# Reading a nanobody's interface with SecB

The starting design is a 126-residue nanobody modelled against the preprotein translocase subunit SecB from Bacillota. Its CDR3 runs along a target strand, while CDR1 and CDR2 rest against a helical surface and a nearby loop.

Target sequence: MEKIYERLIQMVDLNNLYLHSISSKRYYPDPFQGNVDVDIGMSQRLEYYKDDFFAALAIFYIHAREENNPENKVFDIEFSYILEYRLQKSNDIHLEKEGLEEAIKLFVQRNVPVNIWPYARELISQLTMRMGFPPLLIGTYKYIPQSSASSE

Starting nanobody: EVQLVESGGGLVQPGGSLRLSCAASGRTFLLNIMAWFRQAPGQEREFVAGIIWFLDLTLYADSVRGRFTNSRDNSKNTLYLQMNSLRAEDTAVYYCAAGENIRIARYWRESDLDYWGQGTLVTVSS

Modelled complex:
């Protein structure tokens, strides 16, 4: 398994990446003052595999709630991306068909998060700015929106 | 398919230090997060510290921030928890946990983790 996976990662090329779905909502009341708890999750799965091509779905959710008042919603963001991969032919690397689908599933589990992270980070940053908040940069488990003069 | 074994628990005086280890084995390539939780008698299991493996990003509960340090050894698939300035309220069974899905939050809940160790007892008393 890991030997097939190691060969696979040398042959995989990220060929295309595009937004699959998106929804976002800013909640009332406005203006908001105070600290916000941000809950970010991601999952991924193999969507399609045939021949030298496979596609993965990466799904993100971001839930923002008032600190210490989790029933008070600040915003919700949910989106997904499709990542399309091709296996490059190589004269130096042979890839056995036996166990290949399992190695592709391992690639999706392990490598897709790394591949999608910058794109998710950029989208989240833009969406929060368009909602009138400071840009949220993922990698932070606590977010403090500064939407009023009290943040000065 | 993933096994977690904690070690390093024991009896220590207030203000002392202890280092916990969690060795992961099996299909460890599935893991994207690892964490420490603890449970004192009569209380719910609570989040202590976590790490997102590919980011090398650590998260700490407020009660342990500045006193506890998460670290890892990739060559041994081992997560460490260095516990300093121990207090009586740190007395608990400490559990190692791991998950396949990435989560970034103020704290992790038990449902965010897929695999659990059997726990190691830490007792802080004079």
């Amino acid at each position: 398994m890991e030997k097939i996976y190691e060969r696979l990662i040398q042959m995989v090329d990220l060929n295309n990446l595009y937004l699959h779905s998106i929804s976002s909502k800013r909640y009332y009341p406005d203006p908001f003052q105070g600290n916000v708890d941000v809950d970010i999750g991601m999952s991924q799965r193999l969507e399609y595999y045939k021949d030298d091509f496979f596609a993965a779905l990466a799904i993100f959710y971001i839930h923002a709630r008032e600190e210490n008042n989790p029933e008070n919603k600040v915003f919700d963001i949910e989106f997904s991306y499709i990542l399309e991969y091709r296996l490059q032919k190589s004269n130096d690397i042979h890839l056995e068909k036996e166990g290949l689908e399992e190695a592709i599933k391992l690639f999706v589990q392990r490598n897709v998060p790394v591949n999608i992270w910058p794109y998710a980070r950029e989208l989240i940053s833009q969406l929060t700015m368009r909602m009138g908040f400071p840009p949220l940069l993922i990698g932070t488990y606590k977010y403090i929106p500064q939407s009023s003069a009290s943040s000065e | 398919e993933v096994q977690l074994v904690e070690s390093g628990g024991g009896l220590v005086q207030p203000g002392g230090s202890l280092r916990l280890s969690c060795a992961a084995s099996g299909r460890t390539f599935l893991l994207n997060i690892m964490a420490w939780f603890r449970q004192a008698p009569g209380q719910e299991r609570e989040f202590v510290a976590g790490i997102i493996w590919f980011l090398d990003l650590t998260l700490y509960a407020d009660s342990v921030r500045g006193r506890f340090t998460n670290s890892r050894d990739n060559s041994k698939n081992t997560l460490y928890l260095q516990m300093n300035s121990l207090r009586a309220e740190d007395t608990a069974v400490y559990y190692c946990a791991a998950g396949e899905n990435i989560r970034i939050a103020r704290y992790w809940r038990e449902s965010d983790l897929d695999y659990w160790g059997q726990g190691t007892l830490v007792t802080v008393s004079s």

Numbering is sequential along each chain, with no antibody scheme. In CDR3, I102 and I104 pair their backbones with the target's M42 and I40, and R103 and R106 reach acidic target side chains. In CDR2, F54 and L55 cover the target's P113, V114 and W117. In CDR1, F29 lies against the target's L106 and its neighbors.

All structures and binding effects here come from computation, not experiment. Each step changes the nanobody and is compared with the incumbent, the best design so far.

## The helical surface and the strand edge

Step 1 tries F29H+I102M, and computed binding goes down sharply. Originally, F29 lies against the target's E2, L106 and R110, and I102 nestles among its M42, P113 and W117. The variant cannot be placed reliably, so its contacts are unknown. Histidine is more polar than phenylalanine and methionine more flexible than isoleucine; either could loosen the fit.

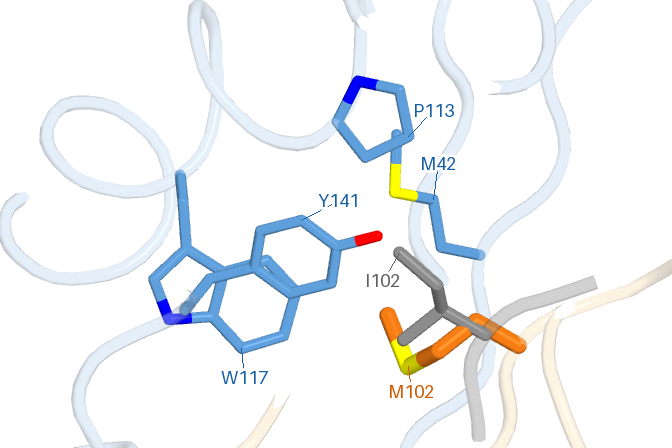
I102M near the target's M42, P113, W117 and Y141, with the old side chain gray, the new one orange and target residues blue. Only one of the repeated predictions is pictured each time, with dashes for its possible hydrogen bonds; only those that persist from model to model count as bonds in the text.

With F54M in step 2, predicted binding is reduced. The CDR2 ring covers the target's P113 and V114, and the methionine version has no dependable placement. A flexible chain may suit this patch less well, though that does not make a ring essential.

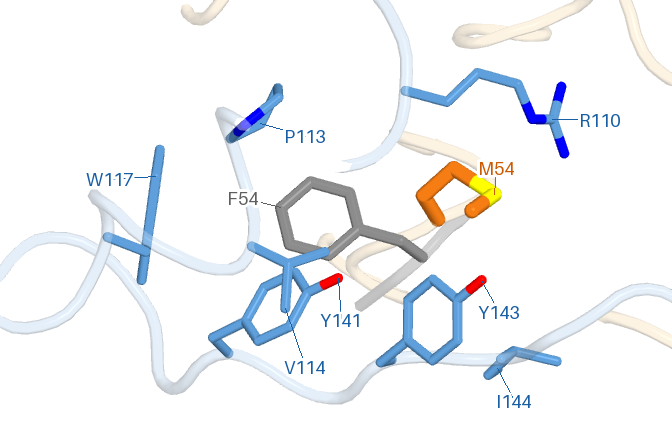
F54M beside the target's P113, V114 and W117.

Step 3 combines L30E+N32Y+R103K, with a strongly negative predicted effect. In the incumbent, L30 hydrogen-bonds through its backbone to the target's Q109, N32 only grazes the surface, and R103 forms a salt bridge with the target's D39. Lysine keeps the charge but lacks arginine's broad hydrogen-bonding group. With several changes and no trustworthy model, the cause stays open.

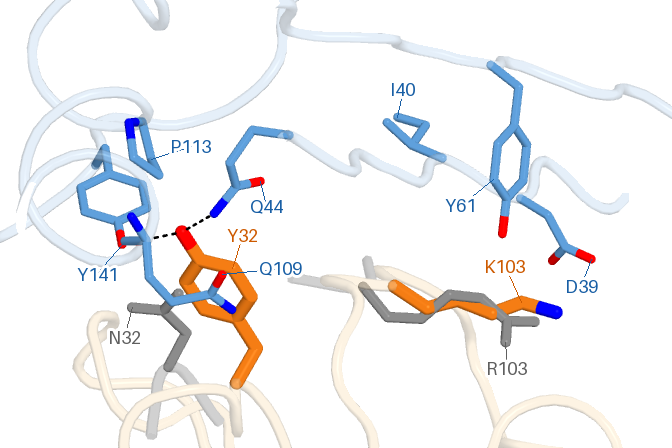
N32Y+R103K with the target's D39, Y61, Q109 and P113.

N101I, in step 4, lowers computed binding. This CDR3 asparagine only brushes the target's M42 and S43, and the variant's placement is uncertain. Such light contact does little to explain the loss; the residue may help shape the loop.

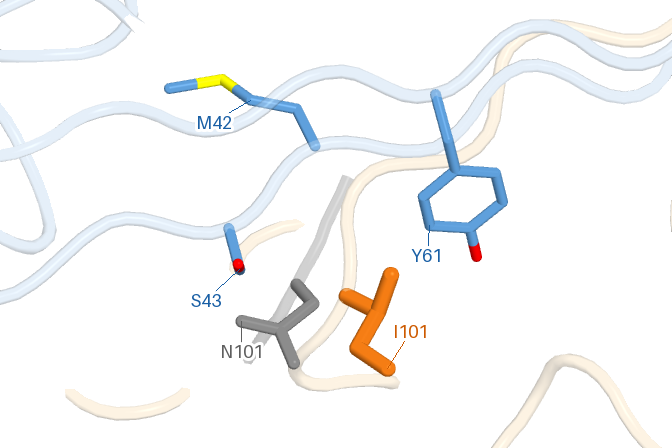
N101I next to the target's M42, S43 and Y61.

For L57M+R106G in step 5, predicted binding is greatly reduced. L57 in CDR2 touches the target's G139, while R106 makes salt bridges to its D37 and E67 and leans on its Y141. No reliable model emerges. Glycine can supply none of those side-chain interactions, making it the likelier cause, although it is not tested alone.

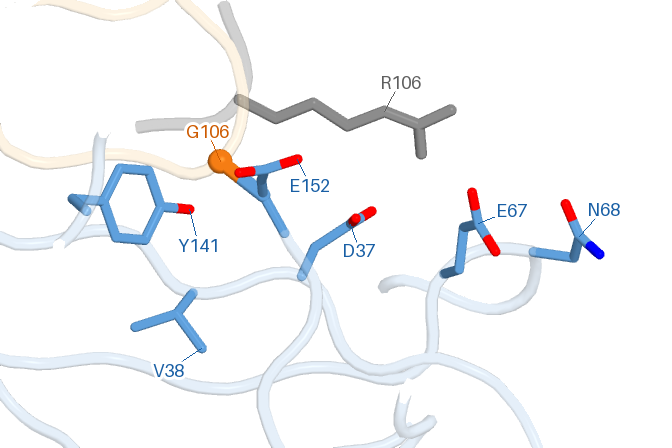
R106G near the target's D37, E67 and Y141.

Step 6 introduces N32P+R103S, and computed binding again falls steeply. The variant's position is unresolved, but serine cannot replace the salt bridge from R103 to the target's D39, and proline could distort CDR1. As in step 3, positions 32 and 103 change together, so their effects cannot be separated.

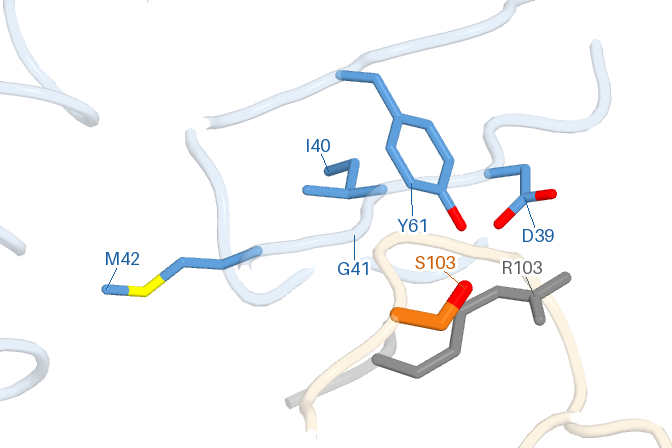
R103S, with the variant laid onto the earlier design's pose, near the target's D39, I40 and Y61.

In step 7, N32Q+E100L, computed binding goes up. Where asparagine hardly reached the target, the longer Q32 hydrogen-bonds to the backbone of its Q109. L100 keeps the backbone hydrogen bond that E100 made to the same residue, while shedding a charge. Elsewhere, L30 now meets the target's L106, and R103 hydrogen-bonds to its Y61. Glutamine's reach is a plausible reason, but the credit belongs to the pair, and both enter the incumbent.

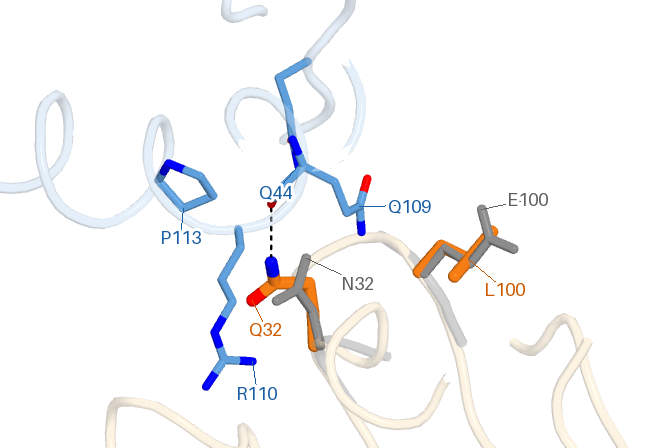
N32Q+E100L around the target's Q44, Q109, R110 and P113.

## CDR2 and its neighboring loops

Step 8 makes W53F, and the predicted effect is positive. Neither ring holds a lasting contact with the target, and the nanobody's L30 even loses its contact with the target's L106. The contacts do not explain the gain; perhaps the smaller ring sits more comfortably within CDR2. F53 is carried forward.

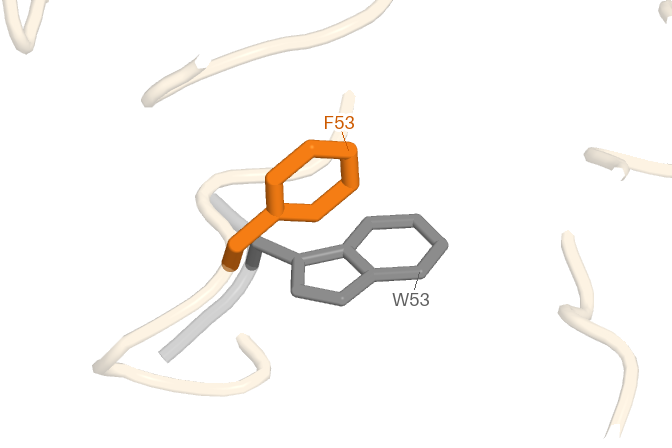
W53F, with no target residue close enough to be drawn.

With F29D+L30Y+F54G in step 9, predicted binding is improved, and the nanobody shifts on the target. D29 still touches the target's L106 but leaves its R110 and puts a negative charge near its E2. Y30 retains the backbone hydrogen bond to Q109 and lies against both that residue and L106 on the target. G54 gives up the ring's contacts with the target's P113, V114 and W117, instead pairing backbone to backbone with its K142 and Y143.

The shift also brings L55 and I102 against the target's Y141, and I104 against its I40. L57 leaves the target's G139, and L59 and framework R65 leave its Y141. All three changes join the incumbent, though this step cannot say which helps.

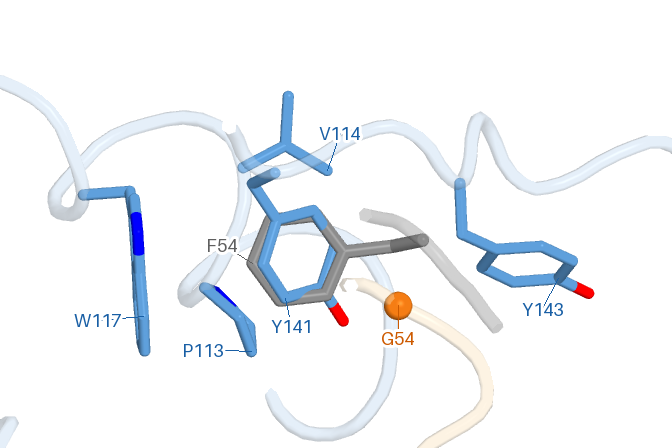
F54G among the target's P113, V114, W117, Y141 and Y143.

Step 10 tests G54F+R109K and leaves predicted binding essentially unchanged. The restored ring returns to the target's P113, V114 and W117, replacing glycine's backbone bonds, and I102 loses touch with the target's Y141. The nanobody's residue 109 has no stable target contact in either form. Position 54 appears to offer two comparable arrangements, and the incumbent keeps glycine.

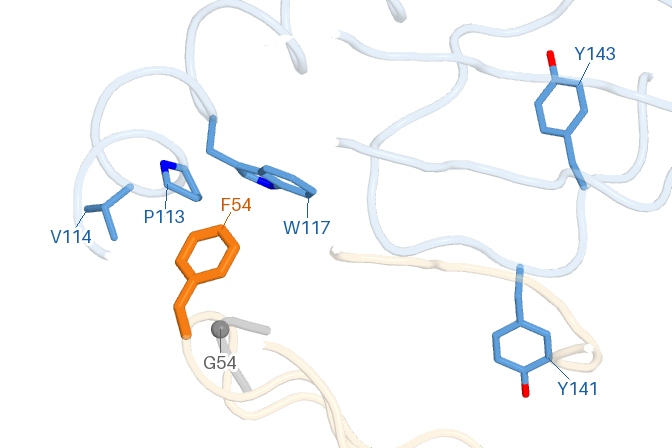
G54F facing the target's P113, V114, W117, Y141 and Y143.

## The pocket around the target's W117

The predicted effect of Y30E+I102T, step 11, is strongly negative. Y30 covers the target's L106 and Q109, and I102 sits among its M42, P113, W117 and Y141. The variant yields no credible placement. Both changes put more polar groups against largely nonpolar surfaces, so either or both may be responsible.

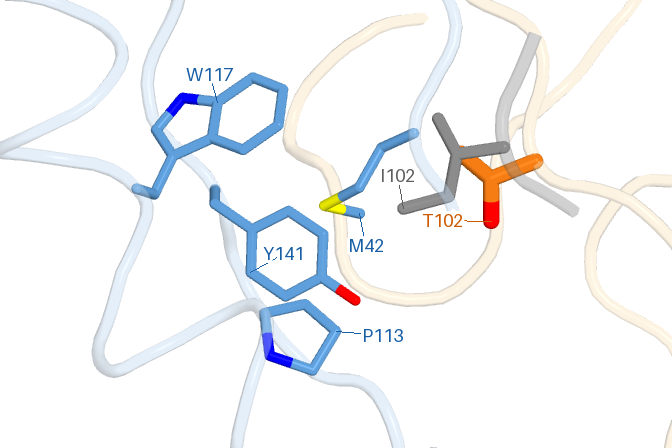
I102T amid the target's M42, P113, W117 and Y141.

Step 12 brings L100R+I102L, and computed binding drops a long way. R100 preserves the backbone hydrogen bond to the target's Q109. L102 keeps the pairing with the target's M42 and most nonpolar contacts, but loses its P113. The nanobody's R106 gains a salt bridge with the target's E67, to no net benefit. The pocket may need isoleucine's particular branching, or the new positive charge may sit poorly near the target's R110.

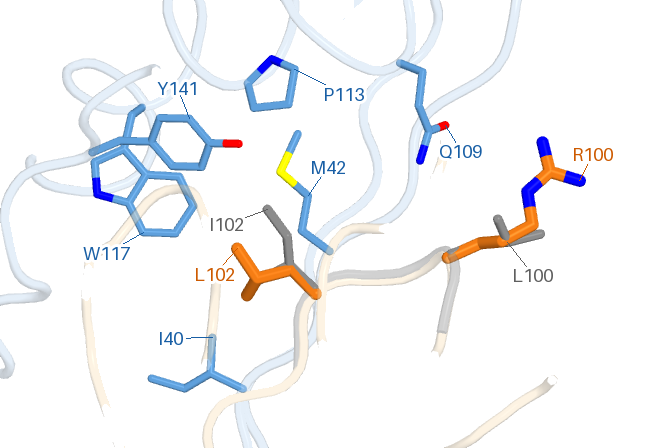
L100R+I102L with the target's M42, Q109, P113, W117 and Y141.

## The CDR1 and CDR2 flanks

Step 13 is the reversal D29F, and predicted binding is reduced. Phenylalanine lies against the target's E2 and L106, removing the like-charge pairing, and Y30 gains a hydrogen bond to the target's E102. These apparently favorable contacts do not account for the result. Still, this isolated change shows that the predictions prefer aspartate here.

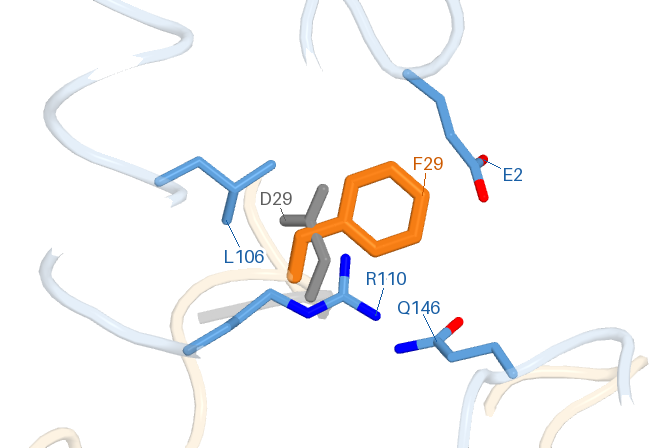
D29F near the target's E2, L106 and R110.

After L31T in step 14, computed binding stays about level. Neither side chain at this CDR1 position engages the target consistently, which fits its tolerance of a smaller, more polar residue. The incumbent retains leucine.

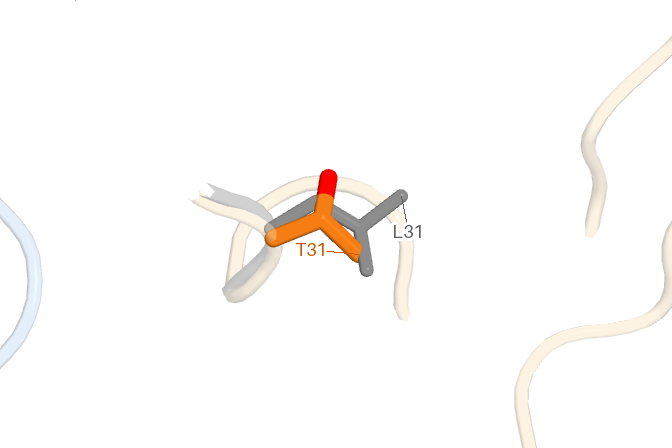
L31T, with no target residue near enough to appear.

Step 15 pairs F53L+L55V, and the predicted effect is heavily negative. L55 spans the target's W117 and Y141, whereas the shorter valine reaches only Y141. L53 loses the ring's faint contact with the target's Y143, and I104 no longer rests against its I40. Lost cover over W117 is a reasonable explanation, but step 8 shows that position 53 can matter with little direct contact.

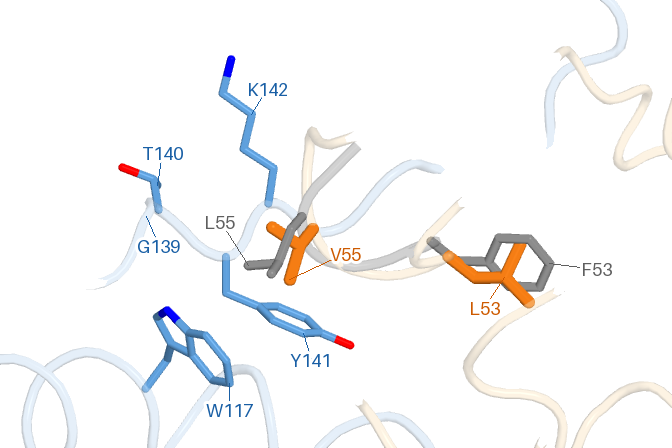
F53L+L55V near the target's W117, G139, Y141 and K142.

With L31T+I52V+G54F in step 16, predicted binding is much the same. Positions 31 and 52 make no persistent target contact before or after. F54 again trades the backbone bonds for the target's P113, V114 and W117, while L55 and I102 leave its Y141 and I104 loses side-chain contact with its I40. This supports the even exchange suggested by step 10, and the incumbent stands.

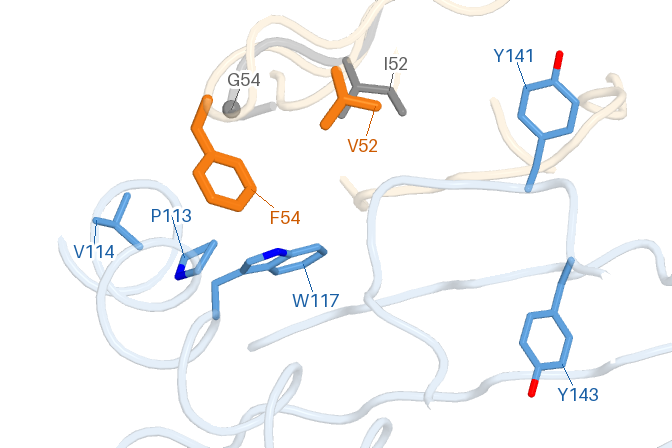
I52V+G54F with the target's P113, V114, W117, Y141 and Y143.

In step 17, D29F+Y30G, computed binding goes down markedly. F29 spreads over the target's E2, Y5, L106 and R110. G30 keeps the backbone hydrogen bond to the target's Q109 but has no ring to cover it or L106. Since D29F alone costs less, the tyrosine side chain probably contributes.

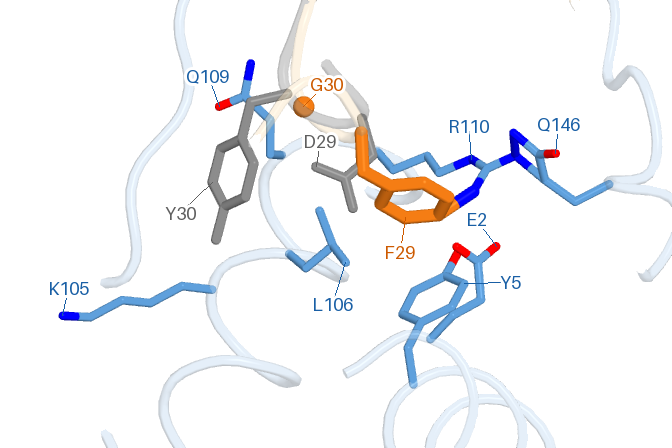
D29F+Y30G beside the target's E2, Y5, L106, Q109 and R110.

## What the target wants

The best design is the incumbent from step 9, carrying F29D+L30Y+N32Q+W53F+F54G+E100L. Its predicted binding is greatly improved over the start, although its modelled interface is only moderately confident.

Final nanobody: EVQLVESGGGLVQPGGSLRLSCAASGRTDYLQIMAWFRQAPGQEREFVAGIIFGLDLTLYADSVRGRFTNSRDNSKNTLYLQMNSLRAEDTAVYYCAAGLNIRIARYWRESDLDYWGQGTLVTVSS

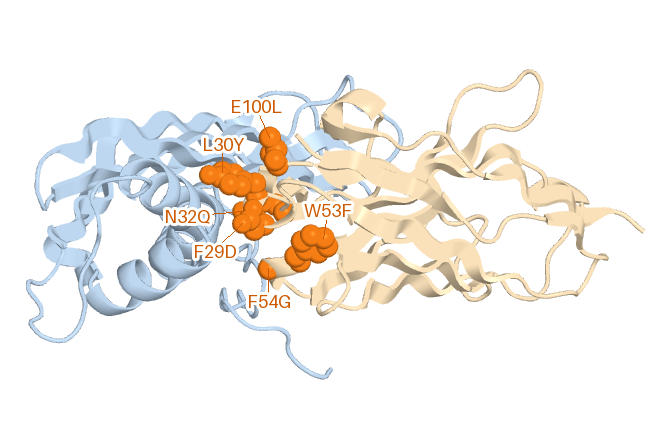
The whole final complex, with the target pale blue, the nanobody pale orange and side chains that differ from the start as orange spheres.

The predictions favor a CDR3 that pairs with the target's strand at I40 and M42, with isoleucines at nanobody positions 102 and 104 and leucine at 55 gathered around the target's W117. They favor keeping arginines at 103 and 106, facing the target's D39 and D37, and asparagine at 101. Much of this evidence comes from combined changes, and position 104 is never varied.

Along the target's L106 and Q109, the preferred nanobody residues are aspartate at 29, tyrosine at 30, and glutamine at 32 together with leucine at 100. In CDR2, phenylalanine is preferred to tryptophan at 53, and position 54 accepts glycine or phenylalanine, while methionine fares worse in the starting design. Positions 31, 52 and 109 tolerate the substitutions tried.

The predictions argue against replacing I102, even with similar residues, shortening L55, removing the ring at 30 or giving up the interface arginines. They also caution against judging by contacts alone, since a change that adds contacts can still lower computed binding.